# Redesigning an antibody against YhbY

The target is YhbY, an RNA-binding ribosome assembly protein from Spirochaetota. The site centres on its helical residues between N60 and M69, the strand S72 to I74, and neighbouring loops.

Target sequence: METLKASDKKKLKQISHGMQPVIMLGKNGLTDALIKALKIELENHEVVKVRFQKFQDEKNDMIEGLASMTESTIIKIIGNVAVLYKKSSDPEKNIL

Starting antibody Fv: VH: EVQLVQSGAEVKKPGESLRISCKGSGYDFTDDVITWVRQMPGKGLEWMGRIDLSDSETNYSPSFQGHVTISADKSISTAYLQWSSLKASDTAMYYCARYDKYRPHDDYYWGQGTLVTVSS VL: DIQMTQSPSSLSASVGDRVTITCRASQSVFNLVNWYQQKPGKAPKLLIYATSKLQSGVPSRFSGSGSGTDFTLTISSLQPEDFATYYCQQALKRSLSTFGQGTKVEIK

Predicted complex (target, then binder):
């Protein structure tokens, strides 16, 4: 799996601007259902925002965990929102 | 080729200072998190601490806080583990390991280890 | 600190045996547990990340399972090259991570 170039990261940050979080991390944390939903969103849209409604103190560590479990790349962290990226297996969905 | 190369074995006396190094090559070092792990003779792995090279943030296990200093020099792709005053109980193998903070599932590389022997 | 407690501390087994090593976290770490193999004089090698995901190049006889606080590494049919020490690691709090104390797998 290739590392994103600096120009690609910048493009993804720009694309993520104005997007709404569609995945919410609540009191139950990193559940199987949450991870499954996030994987589906990444496959369909490649760039996904995750909002931390709980675990704000552990947010930075848990974002690394989210990226590991979904095999995605962390693009940026703004407040309690993380932006994740994963290349879709469907070439028609590729944004890079 | 991605590699972590650690400095050579050290033989020291109690009270002496020491800095050992972990040099990365073959990749962009700036997004790395460098972790230091101690293994005392015949014992298990102990997480000592880490440095996040993207922002120079360090974190230490409570067991090592105040006893060691972790640092890096990005210009030469090198992380350091440093003691101001060694103890005999610091005799151990020391490993560095790296992962990419932004892709933490991807690159798990370990250095070859640095044996530090502290004896009078 | 999140403490990781491994069991057993050592075991003796024969080639072909099914080997099970357990690891318990002092609090939920969800599915964020790594497993490492270490042979004498060598650096640790990552086998499994995120509880059950096999690292590239690792034989399929290795598997991981569990969630929350209880985790298991299984070697379905022990091979001569599998005699080593195995460590679990919690990866939930990567800014303050912890290893289990290790499980030595010895030839019987």
């Amino acid at each position: 799996m290739e590392t994103l170039k600096a120009s690609d990261k910048k493009k993804l940050k720009q694309i993520s601007h104005g997007m709404q979080p569609v995945i919410m991390l609540g009191k139950n944390g990193l559940t199987d259902a949450l991870i499954k939903a996030l994987k589906i969103e990444l496959e369909n849209h490649e760039v996904v925002k995750v909002r931390f409604q709980k675990f704000q103190d552990e947010k930075n560590d848990m974002i690394e965990g989210l990226a590991s479990m979904t095999e995605s790349t962390i693009i940026k962290i703004i407040g309690n929102v993380a932006v994740l990226y994963k290349k879709s297996s469907d070439p028609e969905k590729n944004i890079l | 080729e991605v590699q972590l190369v650690q400095s050579g074995a050290e033989v020291k006396k109690p009270g002496e200072s020491l800095r050992i190094s972990c040099k990365g090559s073959g990749y962009d070092f700036t997004d790395d998190v460098i972790t230091w792990v101690r293994q005392m003779p015949g014992k298990g792995l102990e997480w000592m601490g880490r440095i996040d090279l993207s922002d120079s943030e360090t974190n230490y296990s409570p067991s090592f806080q105040g006893h060691v200093t972790i640092s890096a020099d990005k210009s030469i792709s090198t992380a350091y583990l440093q003691w101001s005053s060694l103890k005999a109980s610091d005799t151990a193998m020391y490993y560095c390991a790296r992962y990419d903070k932004y892709r933490p599932h991807d690159d798990y590389y370990w250095g070859q280890g640095t044996l530090v022997t502290v004896s009078s | 600190d999140i403490q990781m407690t491994q069991s057993p501390s050592s075991l003796s087994a024969s080639v072909g045996d099914r080997v099970t090593i357990t690891c318990r976290a002092s609090q939920s770490v969800f599915n964020l547990v790594n497993w490492y193999q270490q042979k004498p004089g060598k650096a640790p090698k990552l086998l499994i990340y995120a509880t059950s995901k096999l690292q590239s190049g690792v034989p399929s006889r290795f598997s991981g399972s569990g969630s929350g606080t209880d985790f298991t590494l299984t070697i379905s049919s022990l091979q001569p090259e599998d005699f080593a020490t195995y460590y679990c690691q919690q990866a939930l709090k990567r800014s303050l991570s912890t290893f289990g104390q290790g499980t030595k797998v010895e030839i019987k």

Antibody residues are marked heavy or light and numbered sequentially along each chain; unmarked residues are the target's. All structures and binding effects here, however plausible, are computed predictions rather than measurements.

## Heavy D to E at position 106

Heavy D106, in CDR-H3, only grazes M1. Does a longer acid matter?

Result: The substitution is predicted to be harmless, but brings no gain. Glutamate also just grazes M1. The starting design remains the current lead, which changes only when beaten.

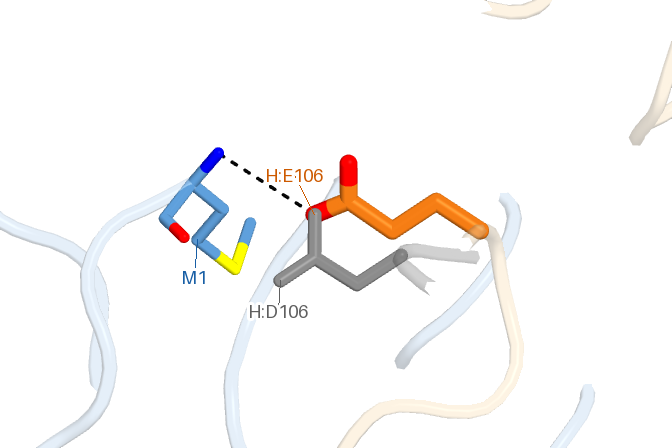
Heavy D to E at position 106 near M1, with the old side chain gray, the new orange and the target blue. These views use one predicted model apiece and draw its polar contacts as dashes; the description keeps to bonds found in a majority of the models.

## Heavy Y to P at position 102

In CDR-H3, heavy Y102 rests against I74, and their backbones hydrogen-bond. What does proline do?

Result: Predicted binding is far weaker, with no reliable pose. Proline lacks an amide hydrogen and restricts the backbone, probably disrupting this pairing.

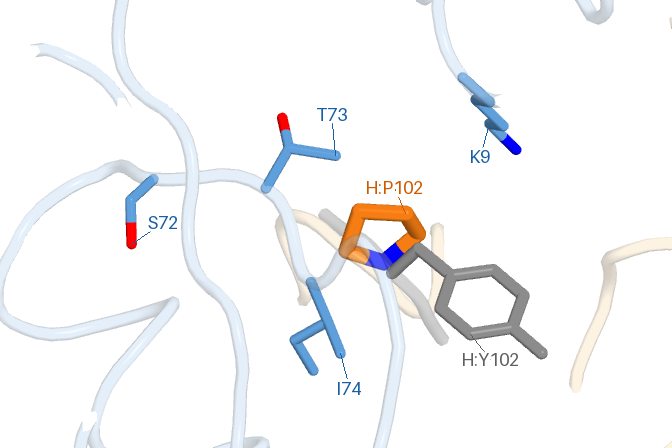
Heavy Y to P at position 102, overlaid on the earlier pose beside S72, T73 and I74.

## Light Y to D at position 49, K to I at 53 and S to R at 95

Light Y49 (framework) hydrogen-bonds to E71, light K53 (CDR-L2) touches M69 near the similarly charged K39, and light S95 (CDR-L3) hydrogen-bonds to D61. How does replacing them fare?

Result: The design comes out ahead in the prediction and becomes the current lead. Light D49 hydrogen-bonds to S68, light I53 touches E71, and light R95 forms a salt bridge with D61. E64 switches its salt bridge from heavy R50 to light R94. Better charge matching may explain the gain, though no substitution is isolated.

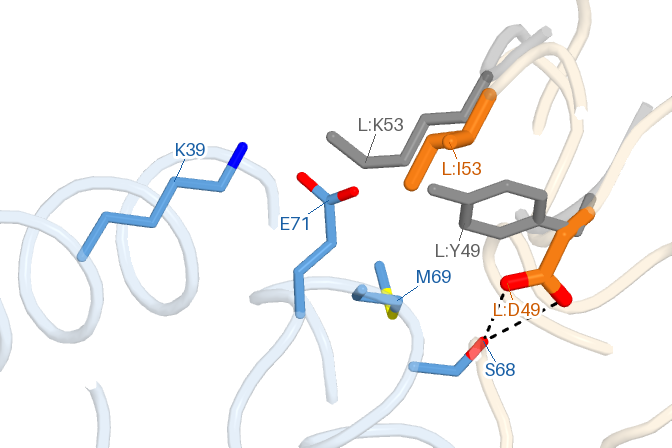
Light Y to D at position 49 and K to I at 53, with K39, S68, M69 and E71.

## Heavy Y to F at position 99

Heavy Y99, in CDR-H3, lies against E64 and hydrogen-bonds to it. What if its hydroxyl goes?

Result: The loss is expected to reduce affinity sharply. No dependable pose emerges, suggesting that the hydrogen bond anchors the loop.

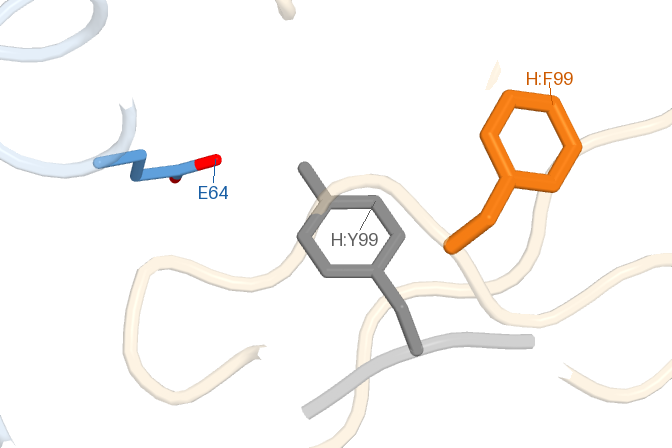
Heavy Y to F at position 99, overlaid on the earlier pose beside E64.

## Light L to F at position 32

Light L32, in CDR-L1, sits against G65 and M69. How does an aromatic ring compare?

Result: It is far inferior by the score. Phenylalanine also reaches L30, but heavy Y99 loses its packing against E64, so the bulk may displace neighbouring contacts.

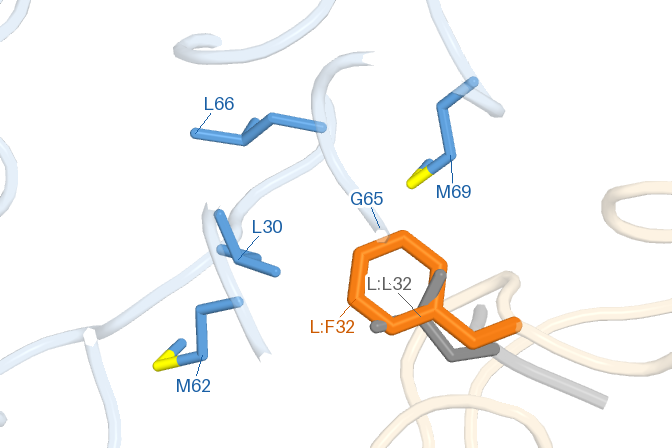
Light L to F at position 32, with L30, G65 and M69.

## Heavy D to S at position 106; light F to I at 30 and D to Y at 49

Heavy D106 skims M1, light F30 (CDR-L1) nestles among G29, L30, F55 and M62, and light D49 hydrogen-bonds to S68. What follows from changing them together?

Result: Predicted binding is weaker. Heavy S106 has no lasting contact, light Y49 regains E71, and light I30 keeps only L30. Reduced hydrophobic packing may contribute.

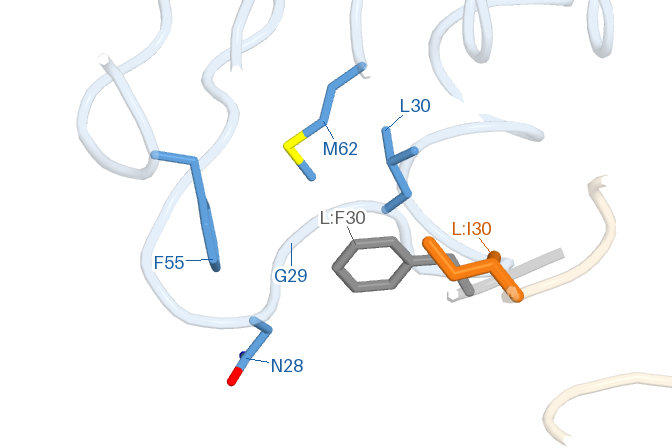
Light F to I at position 30, with G29, L30, F55 and M62.

## Heavy Y to H at position 108

Heavy Y108, in CDR-H3, makes no persistent target contact. Does histidine change anything?

Result: It is predicted to be helpful and joins the current lead. Histidine makes no lasting contact either, and heavy D31 loses its salt bridge with K9. The contacts do not explain the gain.

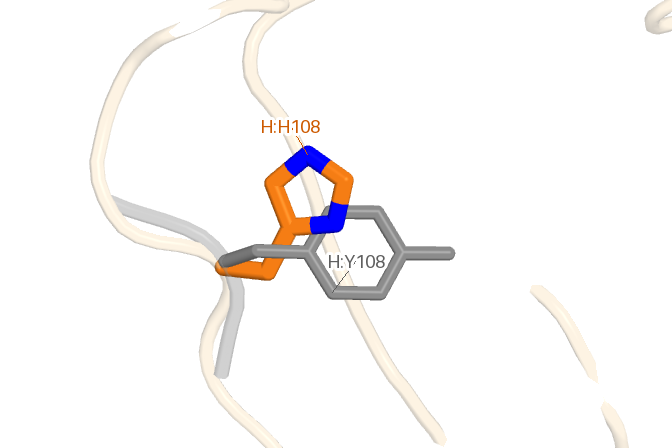
Heavy Y to H at position 108, with no target residue close enough to draw.

## Heavy Y to R at position 99, Y to N at 102 and R to Q at 103

Heavy Y99 engages E64, heavy Y102 pairs with I74, and heavy R103 leans on T3 and T73. How does this altered CDR-H3 perform?

Result: It comes out far behind in the prediction. Heavy R99 forms a salt bridge with E64 and heavy N102 keeps the backbone pairing, but heavy Q103 merely brushes the target. Heavy P104 moves from E64 and A67 toward E71 and S72, suggesting a less favorable seating of the loop.

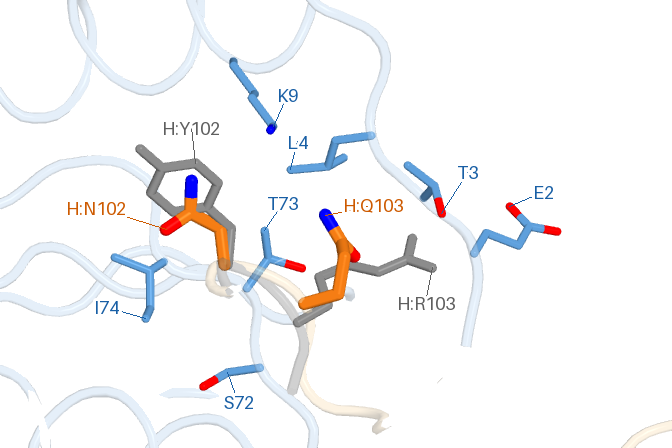
Heavy Y to N at position 102 and R to Q at 103, with T3, T73 and I74.

## Light L to R at position 92

Light L92, in CDR-L3, scarcely reaches D61 and M62. What does a positive charge do?

Result: It is expected to enhance affinity, and this design becomes the current lead. Light R92 and light K93 both gain salt bridges with E58, probably complementing this acidic patch.

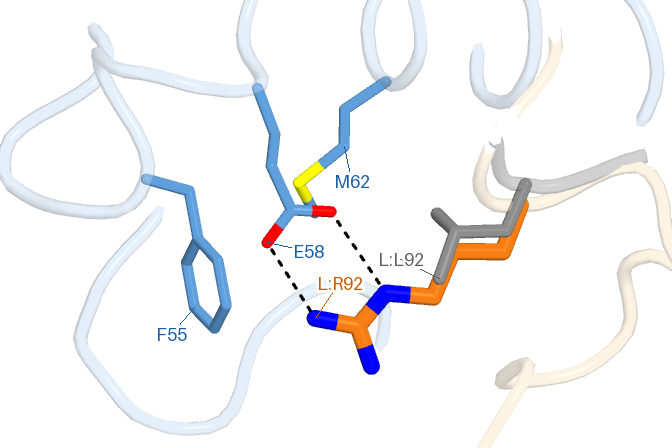
Light L to R at position 92, with F55, E58 and M62.

## Light F to Q at position 30, I to H at 53 and R to N at 94

Light F30 covers the patch around F55, light I53 touches M69 and E71, and light R94 (CDR-L3) bonds with D61, E64 and S68. How do these polar replacements compare?

Result: Predicted binding is much weaker. Light Q30 hydrogen-bonds to the L30 backbone and light H53 to E71, while light N94 keeps only its backbone bond to D61. The new bonds apparently cannot offset lost packing and salt bridges, including that of light R92.

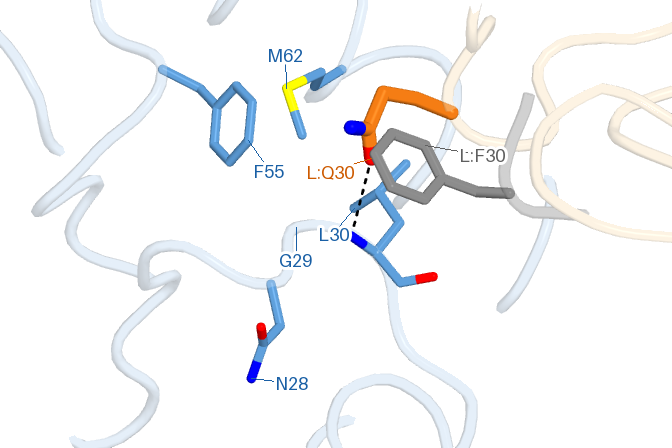
Light F to Q at position 30, with G29, L30, F55 and M62.

## Light R to N at position 95

Light R95 lies against D61 in a salt bridge. What happens with a short, neutral amide?

Result: The substitution is predicted to be very harmful. Asparagine hardly reaches D61, and light R94 loses its backbone bond there. Arginine probably steadies this stretch.

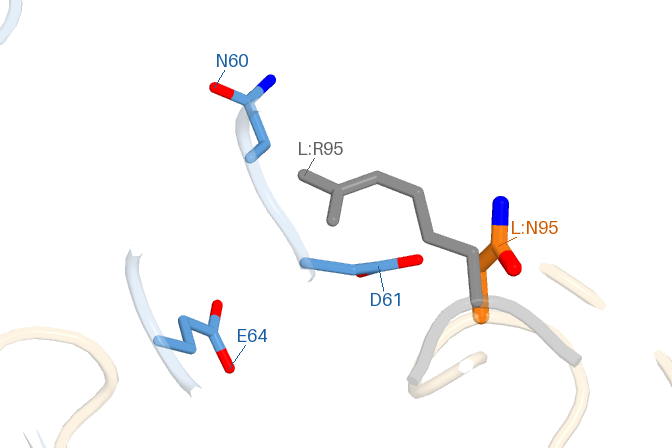
Light R to N at position 95, with N60, D61 and E64.

## Light L to I at position 32, D to Y at 49 and K to F at 93

Light L32 touches G65 and M69, light D49 now only grazes S68, and light K93 pairs with E58. Where does this combination land?

Result: It lands far behind in the prediction. Light I32 trades M69 for L30, light Y49 hydrogen-bonds to E71, and light F93 touches E58 without a salt bridge. Light R94 loses hydrogen bonds to D61 and S68, so a loosened CDR-L3 may contribute.

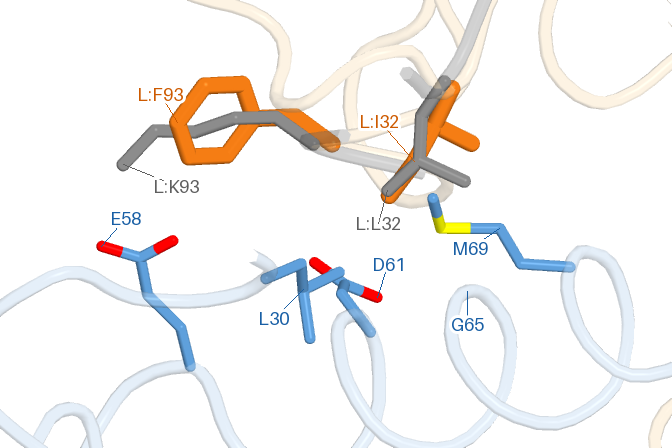
Light L to I at position 32 and K to F at 93, with L30, E58, G65 and M69.

## Light R to K at position 95

Light R95 pairs with D61. How does lysine, also positive, compare?

Result: It is far inferior by the score. Lysine only brushes N60 and D61, and light R94 again loses its backbone bond. Arginine's reach and forked tip seem to matter beyond charge.

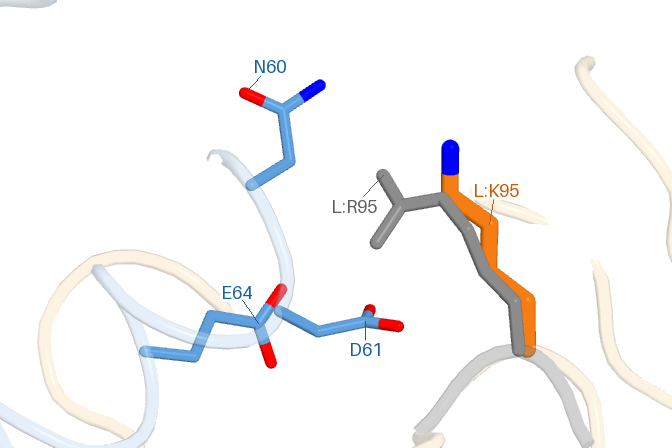
Light R to K at position 95, with N60, D61 and E64.

## Light L to Y at position 32

Light L32 meets G65 and M69. What about a ring bearing a hydroxyl?

Result: Predicted binding is far weaker. Tyrosine adds contact with L30 and a hydrogen bond to the M62 backbone, but light F30, light A50 and light R94 lose contacts. Like phenylalanine, it probably crowds the interface.

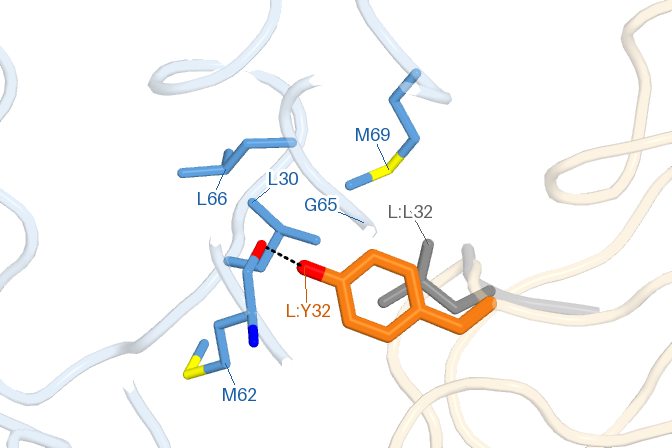
Light L to Y at position 32, with L30, M62, G65 and M69.

## Heavy P to E at position 104; light I to A at 53 and R to E at 92

Heavy P104 (CDR-H3) rests on E64 and A67, light I53 meets M69 and E71, and light R92 pairs with E58. What do added acids and a smaller side chain bring?

Result: Together they are expected to reduce affinity greatly, and the pose is uncertain. Repulsion from the acidic site is a plausible cause.

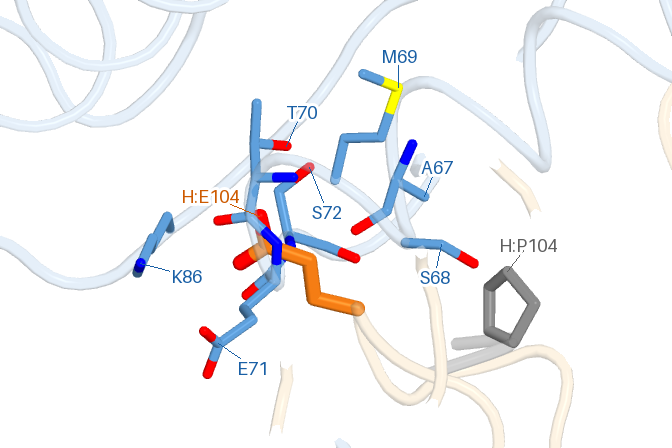
Heavy P to E at position 104, overlaid on the earlier pose near A67, S68 and E71.

## Heavy Y to F at position 99; light I to L at 53 and R to Y at 92

Heavy Y99 hydrogen-bonds to E64, light I53 touches M69 and E71, and light R92 pairs with E58. How does a less polar combination fare?

Result: It comes out far behind in the prediction. Light L53 preserves the packing, but heavy F99 only skims E64 and light Y92 swaps E58 for M62. The lost polar bonds are likely contributors.

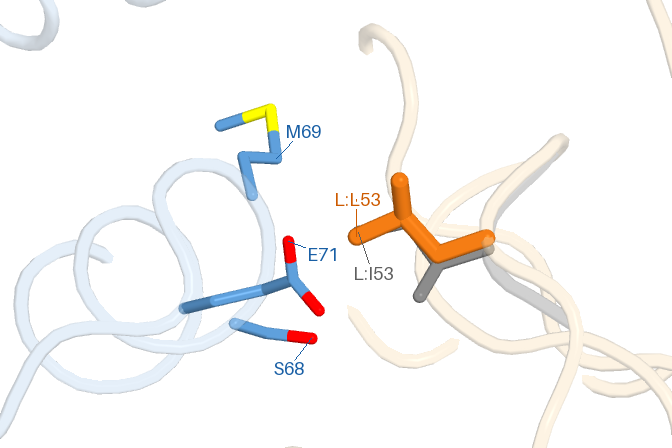
Light I to L at position 53, with S68, M69 and E71.

## The final design

The best design carries heavy Y to H at position 108, plus light Y to D at 49, K to I at 53, L to R at 92 and S to R at 95. Its predicted binding is far stronger than the starting antibody's, and its interface is modelled with confidence.

Final sequence: VH: EVQLVQSGAEVKKPGESLRISCKGSGYDFTDDVITWVRQMPGKGLEWMGRIDLSDSETNYSPSFQGHVTISADKSISTAYLQWSSLKASDTAMYYCARYDKYRPHDDHYWGQGTLVTVSS VL: DIQMTQSPSSLSASVGDRVTITCRASQSVFNLVNWYQQKPGKAPKLLIDATSILQSGVPSRFSGSGSGTDFTLTISSLQPEDFATYYCQQARKRRLSTFGQGTKVEIK

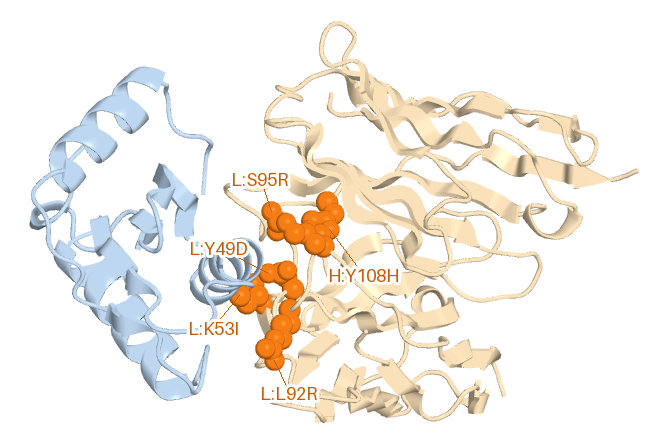
The final complex, with the target pale blue, the antibody pale orange and substituted side chains as orange spheres.

## What does YhbY want from a binder?

The predictions favor positive side chains at light positions 92 to 95, facing E58, D61 and E64, with arginine specifically at 95. They also favor leucine at light 32, tyrosine at heavy 99 for E64, and a heavy 102 backbone able to pair with I74. Histidine at heavy 108 helps for unclear reasons. Support for phenylalanine at light 30, aspartate at light 49, isoleucine at light 53 and the charges at light 93 and 94 comes only from combined substitutions.

The predictions argue against aromatic rings at light 32, proline at heavy 102, phenylalanine at heavy 99, shorter side chains at light 95 and, more tentatively, new acids at heavy 104 and light 92.